Interviewer: A tyrosine sits in a loop at this site on AcpY, from Yersinia enterocolitica, offering both an aromatic face and a hydroxyl. The target sequence is: MKPENSQECWLKSELTQIRAYAGATQHWDMQSRLIVDLHLDSLEMLELVSSVEKHTEQPLQDEIWMKWYRVQDVLDYLEEITH

The starting nanobody is: DVQLVESGGGLVQAGGSLRLSCAASGFTFGNYYMYWGRQAPGKGREWVSGINPSGSRTAYASSVKGRFTISRDNAKNTLYLQMNNLKPEDTALYYCVKMEEEYDPEYDSSRPVAYWGQGTQVTVSS

Co-folded model of the target and the binder:
């Protein structure tokens, strides 16, 4: 799948939205670290989880998202669950 | 030792209300993000609602938004979940969660880490 497919595009838009109200726009890519590079706090992580659950129409188990280190991990989950 | 003790569960008819409490000890409660999770029969654990240390920011799963309210009383080391307009699909074991992050040198990154209690059962009859 090309990097510009619908899952990657959706995820880029969603992460930008989650961080927009924090007053920062950052340069990041799929290898960026969710906490270390993007500075997601625990509530922003939960907001991301909620958005993914809505997008996939599937509940997201805690043990899955608690192992997400990088943006690529989220994309990998999206590719697995939706296709 | 981190201890999280949930209470307030029970059997309630659809449309009813319950208030859950979580008594926290073994850490400085007011310094930590907290959330409620739940596990329905035959399903995995899922988050329900989260709150920042001061209580000024909250988040809700879409399935409960508008019906559930998370709050905290840092003076009493207690986390709360007010559940209104309960539905049969809200039936689950509800557990209190302390959120942290942990650096993993294998991945050169941090990830969320949770400490959770044993839970309190909520059963909603139709």
């Amino acid at each position: 799948m090309k990097p510009e497919n619908s899952q990657e595009c959706w995820l880029k838009s969603e992460l930008t939205q989650i961080r927009a109200y924090a007053g920062a726009t950052q340069h990041w890519d799929m290898q960026s670290r969710l906490i270390v590079d993007l500075h997601l706090d625990s509530l922003e992580m939960l907001e991301l989880v909620s958005s993914v659950e809505k997008h996939t129409e599937q509940p997201l188990q805690d043990e899955i998202w608690m192992k997400w280190y990088r943006v690529q991990d989220v994309l990998d989950y999206l590719e697995e669950i939706t296709h | 030792d981190v201890q999280l003790v949930e209470s307030g569960g029970g059997l309630v008819q659809a449309g009813g209300s319950l208030r859950l409490s979580c008594a926290a000890s073994g850490f400085t409660f007011g310094n930590y993000y907290m959330y409620w999770g739940r596990q329905a029969p035959g399903k995995g654990r899922e988050w329900v609602s989260g709150i920042n240390p001061s209580g000024s920011r909250t988040a809700y799963a879409s399935s409960v938004k508008g019906r559930f309210t998370i709050s905290r009383d840092n003076a009493k080391n207690t986390l709360y979940l007010q559940m209104n307009n309960l539905k049969p699909e809200d039936t689950a074991l509800y557990y209190c969660v302390k959120m942290e992050e942990e650096y993993d040198p294998e991945y050169d990154s941090s990830r969320p880490v949770a400490y959770w209690g044993q839970g309190t059962q909520v059963t909603v009859s139709s």

How does it meet that tyrosine?

Designer: Its CDR3 gathers around the target's Tyr69, while CDR1, CDR2 and the framework cover neighbouring helices. Every structure and binding effect here is computed, not measured. Numbering is sequential along each chain. Mutations are always the nanobody's, and the residues they touch are the target's. Each variant is compared with the parent, the best design so far.

Interviewer: In CDR1, Tyr33 hydrogen-bonds to Asp41 and covers Ser42 and Leu43. In CDR3, Asp108 forms a salt bridge with the target's Arg33. Is p.Tyr33His with p.Asp108Ile predicted to be favourable or unfavourable?

Designer: Unfavourable. Histidine keeps those neighbours without the hydrogen bond, isoleucine finds no steady partner, and the binder's Asp104 lets go of Tyr69. The lost polar contacts probably matter.

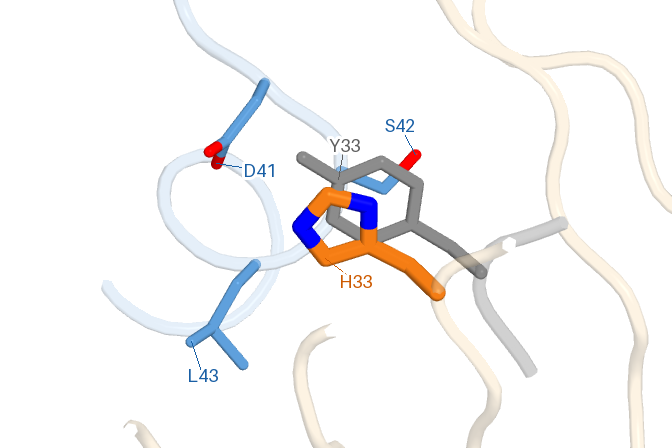
The p.Tyr33His site beside Asp41, Ser42 and Leu43, with the old side chain gray, the new orange and target residues blue. Only one of the repeated predictions is pictured each time, with dashes for its possible hydrogen bonds; the text goes by what most predictions agree on, which may be fewer bonds.

Interviewer: Take p.Tyr33Ser, p.Ile51Val and p.Asp104Leu. Tyr33 bonds to Asp41, Ile51 in CDR2 grazes Leu43, and Asp104 hydrogen-bonds to Tyr69. Is the prediction better, worse or the same?

Designer: Far worse. No reliable complex emerges, so there are no contacts to explain it.

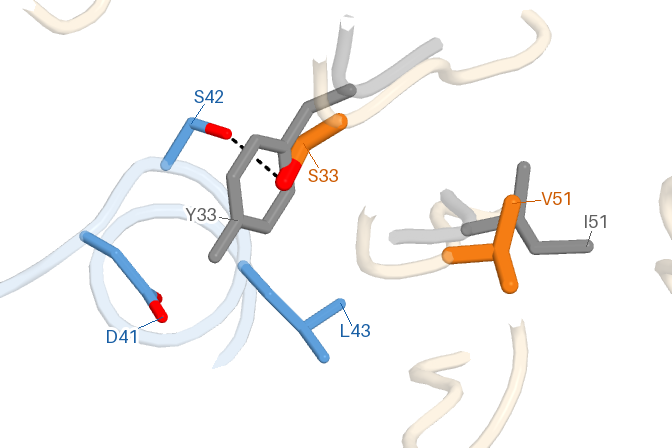
Mutations p.Tyr33Ser and p.Ile51Val, with Asp41, Ser42 and Leu43.

Interviewer: What about p.Tyr33Ala with p.Pro112Val? Tyr33 covers Asp41 through Leu43, and Pro112 in CDR3 rests against Ile35, Met45, Trp65 and Met66. A predicted gain, loss or neutral?

Designer: A gain, making this the parent. Alanine only brushes Ser42, valine contacts Met45 and Trp65, and the binder's Glu101 now hydrogen-bonds to Ser42. Removing the ring may make room while valine suits the hydrophobic patch, but their effects cannot be separated.

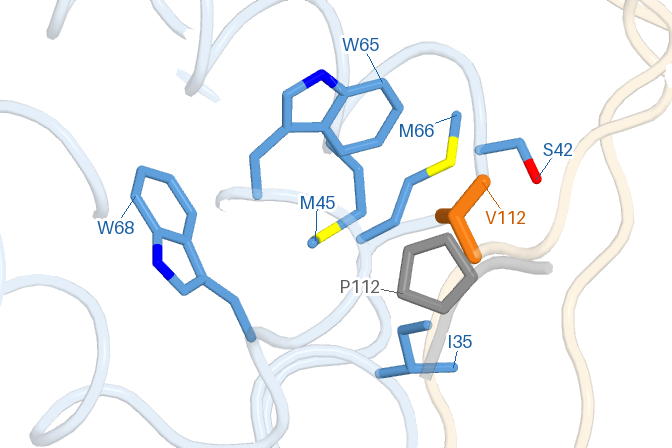
Mutation p.Pro112Val, with Ile35, Met45, Trp65 and Met66.

Interviewer: Consider p.Tyr35Phe, p.Tyr107His and p.Ala114Gly. Tyr35 in CDR1 touches Leu46 and Trp65 and hydrogen-bonds to Asp62. In CDR3, Tyr107 meets Tyr69 and Arg70, and Ala114 meets Met66. Stronger or weaker in the model?

Designer: Stronger, and all three carry forward into the new parent. Phenylalanine lies against Asp62, Trp65 and Met66, histidine preserves the old contacts, and glycine scarcely reaches Met66. A nonpolar ring may suit this largely greasy surface, though no mutation earns individual credit.

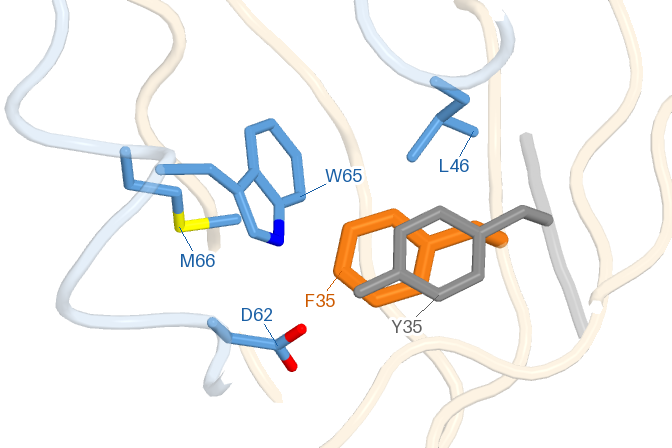
Mutation p.Tyr35Phe, with Leu46, Asp62, Trp65 and Met66.

Interviewer: Ala33 brushes Ser42, Gly50 grazes Leu43 and Leu46, and Arg111 hydrogen-bonds to Tyr69 and the Met66 backbone. If I introduce p.Ala33Ser, p.Gly50Val and p.Arg111Lys, does predicted binding go down?

Designer: Yes, sharply. Serine changes little and valine presses on both leucines, possibly crowding them. Lysine holds Tyr69 but misses Met66, perhaps because bridging them takes arginine's broad guanidinium group.

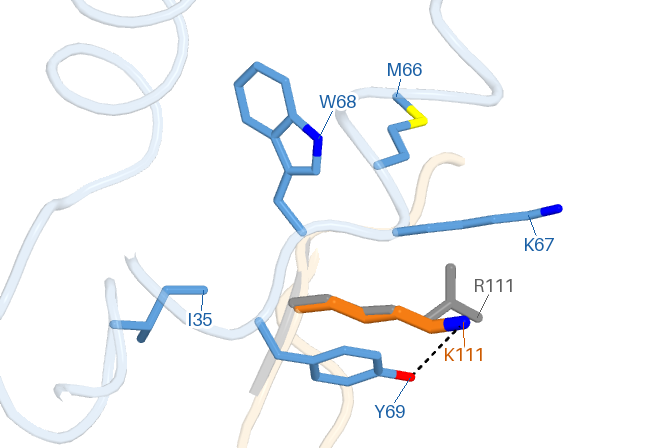
Mutation p.Arg111Lys, with Met66 and Tyr69.

Interviewer: Phe35 touches Asp62, Trp65 and Met66, Ser110 touches Ile35, and Val112 touches Met45 and Trp65. Do p.Phe35Tyr, p.Ser110Leu and p.Val112Pro look favourable in the model?

Designer: Unfavourable. Tyrosine regains its Asp62 bond, leucine adds Val36, and proline adds Met66, but the binder's Ser109 loses its bond to the Tyr69 backbone. Extra contact may not compensate for disturbing that loop.

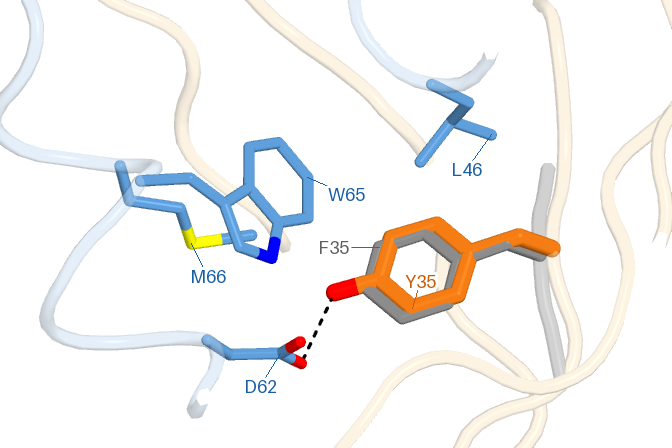
Mutation p.Phe35Tyr, with Leu46, Asp62, Trp65 and Met66.

Interviewer: Besides bonding to that backbone, Ser109 lies against Arg33 and Tyr69, while Val112 meets Met45 and Trp65. How do p.Ser109Gly and p.Val112Ala compare with the parent?

Designer: Far worse, by prediction. Glycine loses the bond and only skims its neighbours, while alanine no longer reaches Met45. Trimming both probably leaves CDR3 loosely seated.

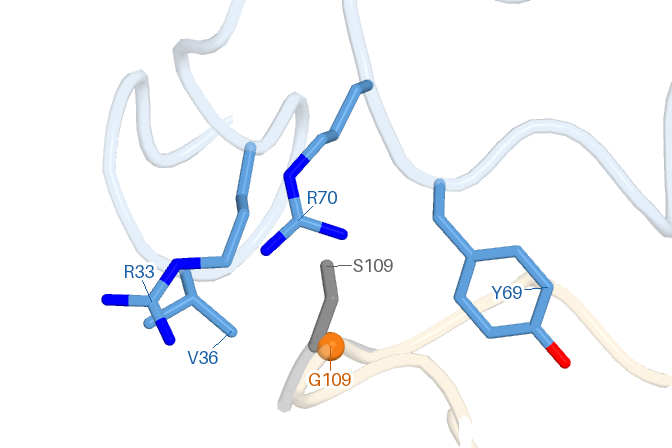
Mutation p.Ser109Gly, with Arg33, Val36 and Tyr69.

Interviewer: Thr58 in CDR2 grazes Leu43. In CDR3, Glu101 rests on Ile35, and His107 meets Tyr69 and Arg70. How would you label p.Thr58Leu, p.Glu101His and p.His107Met?

Designer: Neutral for predicted binding, so the parent stays. Leucine remains peripheral, and histidine adds Asp41 and a Ser42 bond without evident benefit. Methionine keeps the contacts at 107, where the Arg70 bond uses the binder's backbone and so needs no particular side chain.

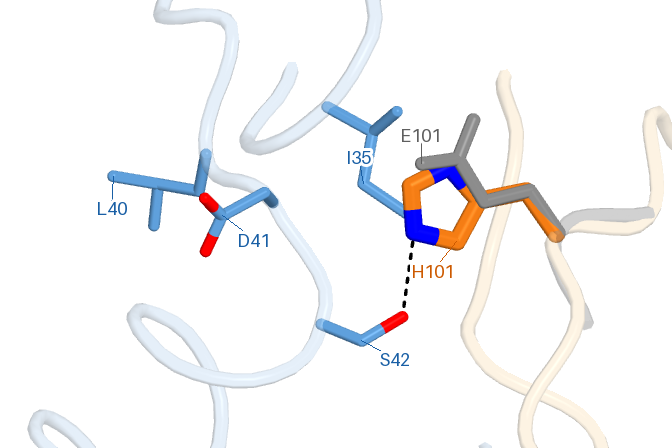
Mutation p.Glu101His, with Ile35, Asp41 and Ser42.

Interviewer: Asn52 barely reaches Leu43, Glu101 touches Ile35, and Asp108 pairs with Arg33. Stronger or weaker with p.Asn52Leu, p.Glu101Met and p.Asp108Trp?

Designer: Predicted to be much weaker, with no dependable binding arrangement. Tryptophan cannot form the salt bridge, which is one plausible cause.

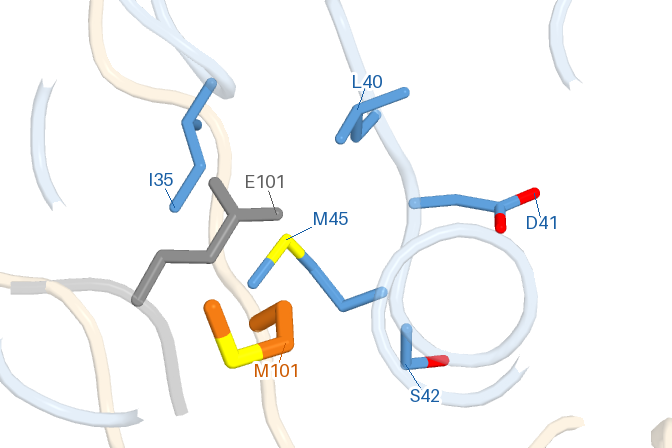
Mutation p.Glu101Met, with Ile35, Asp41 and Ser42.

Interviewer: Arg57 in CDR2 forms a salt bridge with Asp41 and leans on Leu43, while Glu101 touches Ile35. Does modelled binding drop with p.Arg57Ile and p.Glu101Ile?

Designer: Yes, it drops. The isoleucines keep the hydrophobic contacts, but the salt bridge disappears and the binder's Phe35 leaves Asp62 and Trp65. Asp41 seems to want a positive partner.

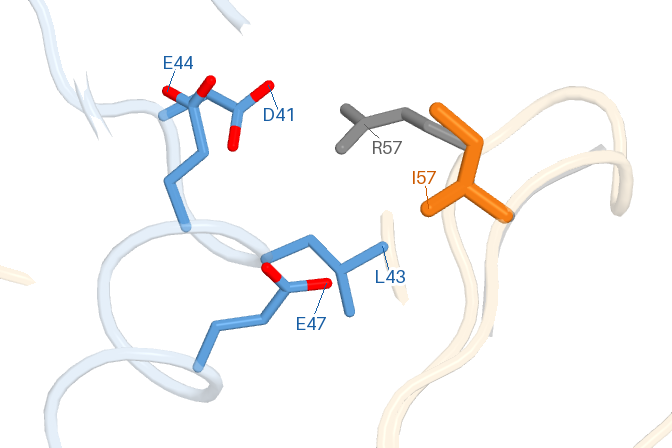
Mutation p.Arg57Ile, with Asp41 and Leu43.

Interviewer: With Glu101 against Ile35 and Arg111 bridging Met66 and Tyr69, is p.Glu101Arg plus p.Arg111Tyr favourable?

Designer: The prediction is strongly unfavourable, and the nanobody finds no convincing placement. Losing that bridge could be responsible, but I have no new contacts to judge from.

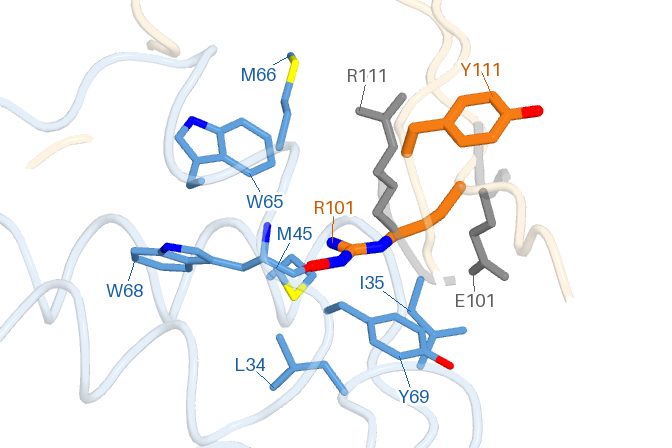
Mutations p.Glu101Arg and p.Arg111Tyr, with Ile35, Met66 and Tyr69.

Interviewer: Phe35 and Val112 both meet Trp65, and Ala59 in CDR2 touches Leu43. Better, worse or the same with p.Phe35Trp, p.Ala59Met and p.Val112Ile?

Designer: Far worse in the model. Methionine adds Glu47 and isoleucine adds Ile35 and Ser42, while tryptophan loses Asp62. All three are larger, so the interface may be overfilled.

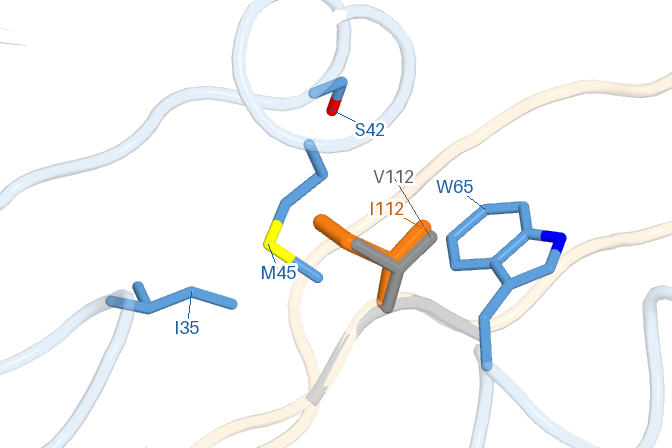
Mutation p.Val112Ile, with Ile35, Ser42, Met45 and Trp65.

Interviewer: Asp104 and Ser109 both hydrogen-bond to Tyr69, and Ser110 touches Ile35. Gain, loss or neutral for p.Asp104Glu, p.Ser109Asn and p.Ser110Leu?

Designer: A large predicted loss. Leucine reaches Val36, but both Tyr69 bonds vanish, as do backbone bonds to Arg70 and Arg33. Even chemically similar replacements may be too long for this network.

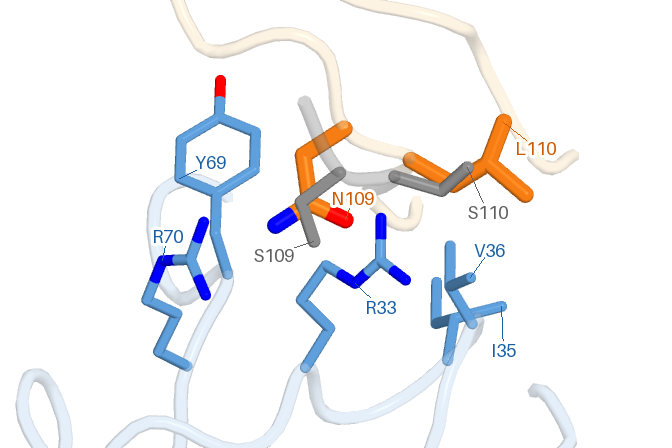
Mutations p.Ser109Asn and p.Ser110Leu, with Arg33, Ile35, Val36 and Tyr69.

Interviewer: Thr58 skims Leu43, and Ser110 sits against Ile35. Is binding expected to be stronger or weaker with p.Thr58Asp and p.Ser110Val?

Designer: About equal, and the parent is kept. Aspartate stays at the margin, and valine adds Val36 without displacing other contacts. A compact branched residue apparently fits there.

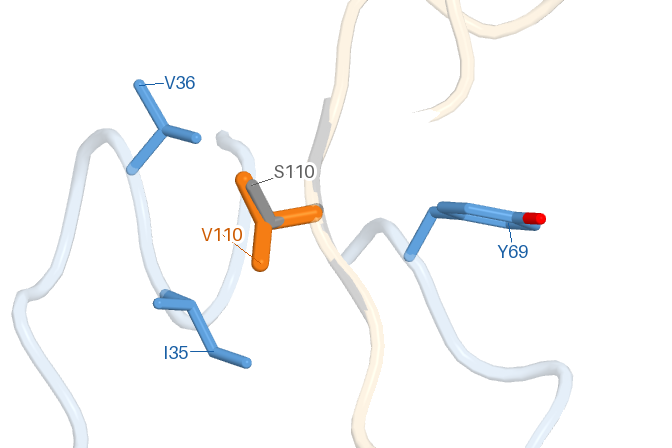
Mutation p.Ser110Val, with Ile35, Val36 and Tyr69.

Interviewer: Ala33 brushes Ser42, Ser110 touches Ile35, and Gly114 grazes Met66. Would p.Ala33Met, p.Ser110Ala and p.Gly114Ala lower predicted binding?

Designer: Yes. Methionine covers Asp41 through Leu43, and the alanines touch Ile35 and Met66, but the binder's Phe35 slips off Asp62 and Trp65. Added bulk may shift how the nanobody sits.

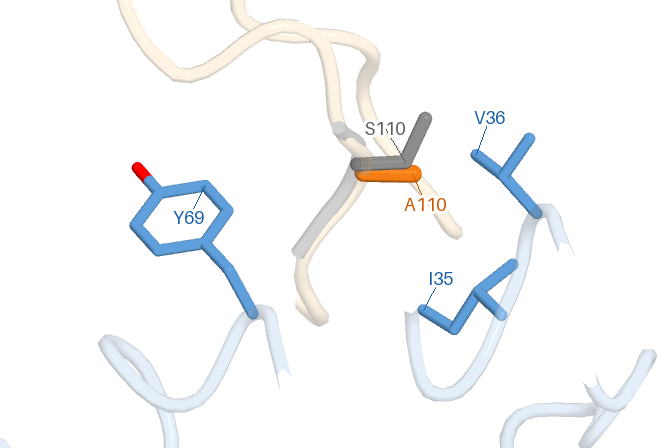
Mutation p.Ser110Ala, with Ile35, Val36 and Tyr69.

Interviewer: Ile51 grazes Leu43, Ser109 holds Arg33 and Tyr69, and Ser110 meets Ile35. Are p.Ile51Leu, p.Ser109Glu and p.Ser110Gly favourable together?

Designer: Markedly unfavourable, as modelled. Leucine stays marginal and glycine makes only glancing contact. Glutamate loses the Tyr69 backbone bond and, despite its charge, the Arg33 contact too. Fit seems to matter more than charge here.

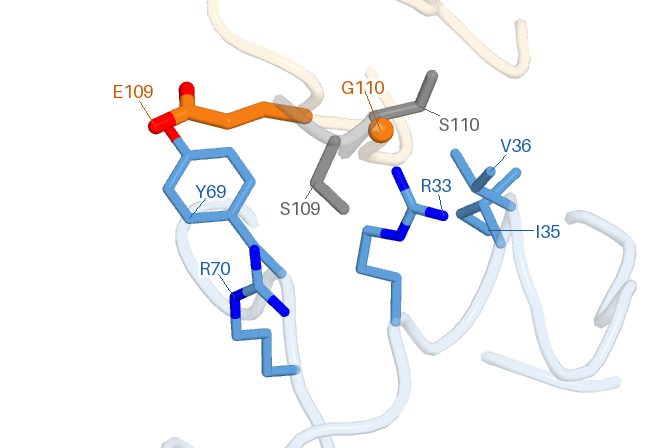
Mutations p.Ser109Glu and p.Ser110Gly, with Arg33, Ile35 and Tyr69.

Interviewer: Phe35 lies against Trp65 and Met66, Ala59 against Leu43, and Ser109 against Arg33 and Tyr69. Better or worse with p.Phe35Val, p.Ala59Gly and p.Ser109Val?

Designer: Far worse, with no trustworthy complex predicted. Removing a ring, a methyl and a hydroxyl may weaken several parts of the interface at once.

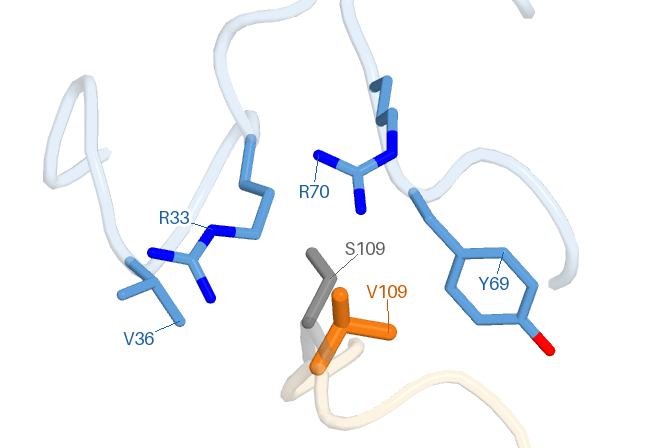
Mutation p.Ser109Val, with Arg33, Val36 and Tyr69.

Interviewer: Glu101 touches Ile35, while His107 meets Tyr69 and bonds to Arg70. What is the predicted label for p.Glu101Tyr with p.His107Val?

Designer: Neutral, so the parent stands. Tyrosine adds Asp41 and bonds to the backbones of Leu40 and Ser42, and valine retains the contacts at 107. Why the new bonds bring no gain is unclear.

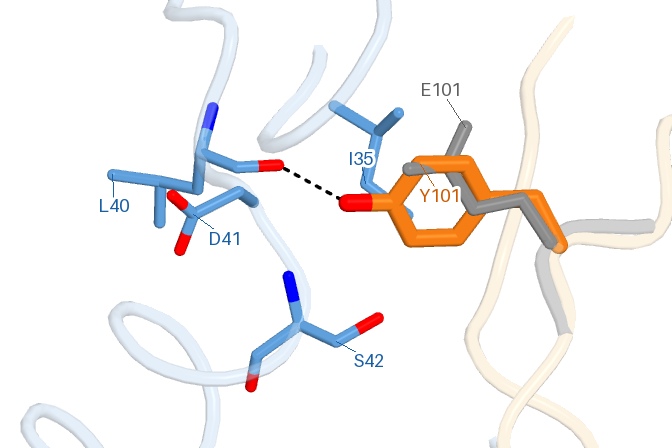
Mutation p.Glu101Tyr, with Ile35, Leu40, Asp41 and Ser42.

Interviewer: Arg57 pairs with Asp41, Ser109 sits between Arg33 and Tyr69, and Ser110 touches Ile35. Stronger or weaker with p.Arg57Phe, p.Ser109Arg and p.Ser110Gly?

Designer: Much weaker by prediction, with no credible docked structure. Phenylalanine cannot keep the salt bridge, and arginine might repel the target's Arg33, though neither cause is established.

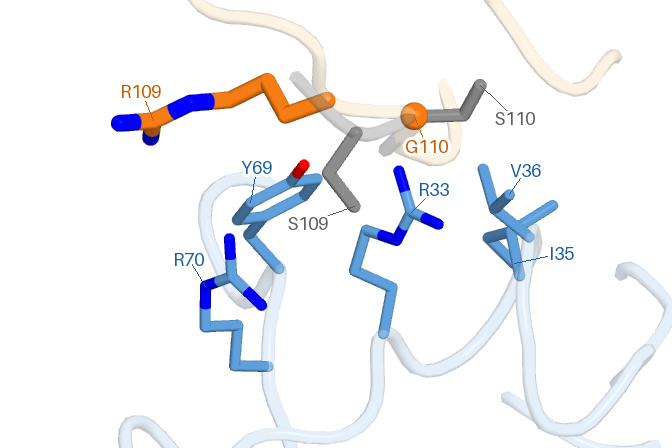
Mutations p.Ser109Arg and p.Ser110Gly, with Arg33, Ile35 and Tyr69.

Interviewer: Which design comes out best overall?

Designer: The one carrying p.Tyr33Ala, p.Tyr35Phe, p.Tyr107His, p.Pro112Val and p.Ala114Gly. It is predicted to bind far better than the start, with a confidently modelled interface. Its sequence is: DVQLVESGGGLVQAGGSLRLSCAASGFTFGNYAMFWGRQAPGKGREWVSGINPSGSRTAYASSVKGRFTISRDNAKNTLYLQMNNLKPEDTALYYCVKMEEEYDPEHDSSRVVGYWGQGTQVTVSS

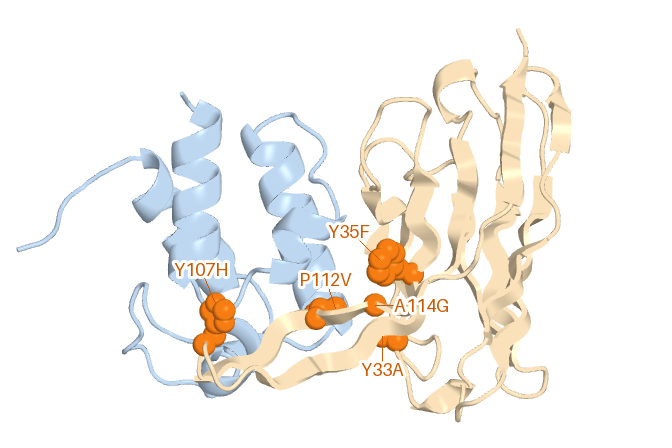
The final complex, target pale blue and binder pale orange, with side chains that differ from the start as orange spheres.

Interviewer: What does this target want from a binder?

Designer: The predictions favour short polar residues, Asp104 and Ser109, around the target's Tyr69, with Arg111 bridging it to Met66. They favour complementary charges, Asp108 for Arg33 and Arg57 for Asp41. The hydrophobic patch of Met45, Trp65 and Met66 suits moderate nonpolar side chains, Phe35 and Val112, with small residues at binder positions 33 and 114. In the framework, Trp47 covers the Leu46 helix and Arg45 bonds backbone to backbone with Asp62, though neither is varied.

Binder positions 58 and 107 look tolerant, 101 accepts histidine or tyrosine, and 110 accepts valine. Because mutations come in groups, individual preferences remain inferences. The predictions argue against breaking the salt bridges, overfilling the hydrophobic patch, and replacing Ser109, since every variant that changes it fares far worse.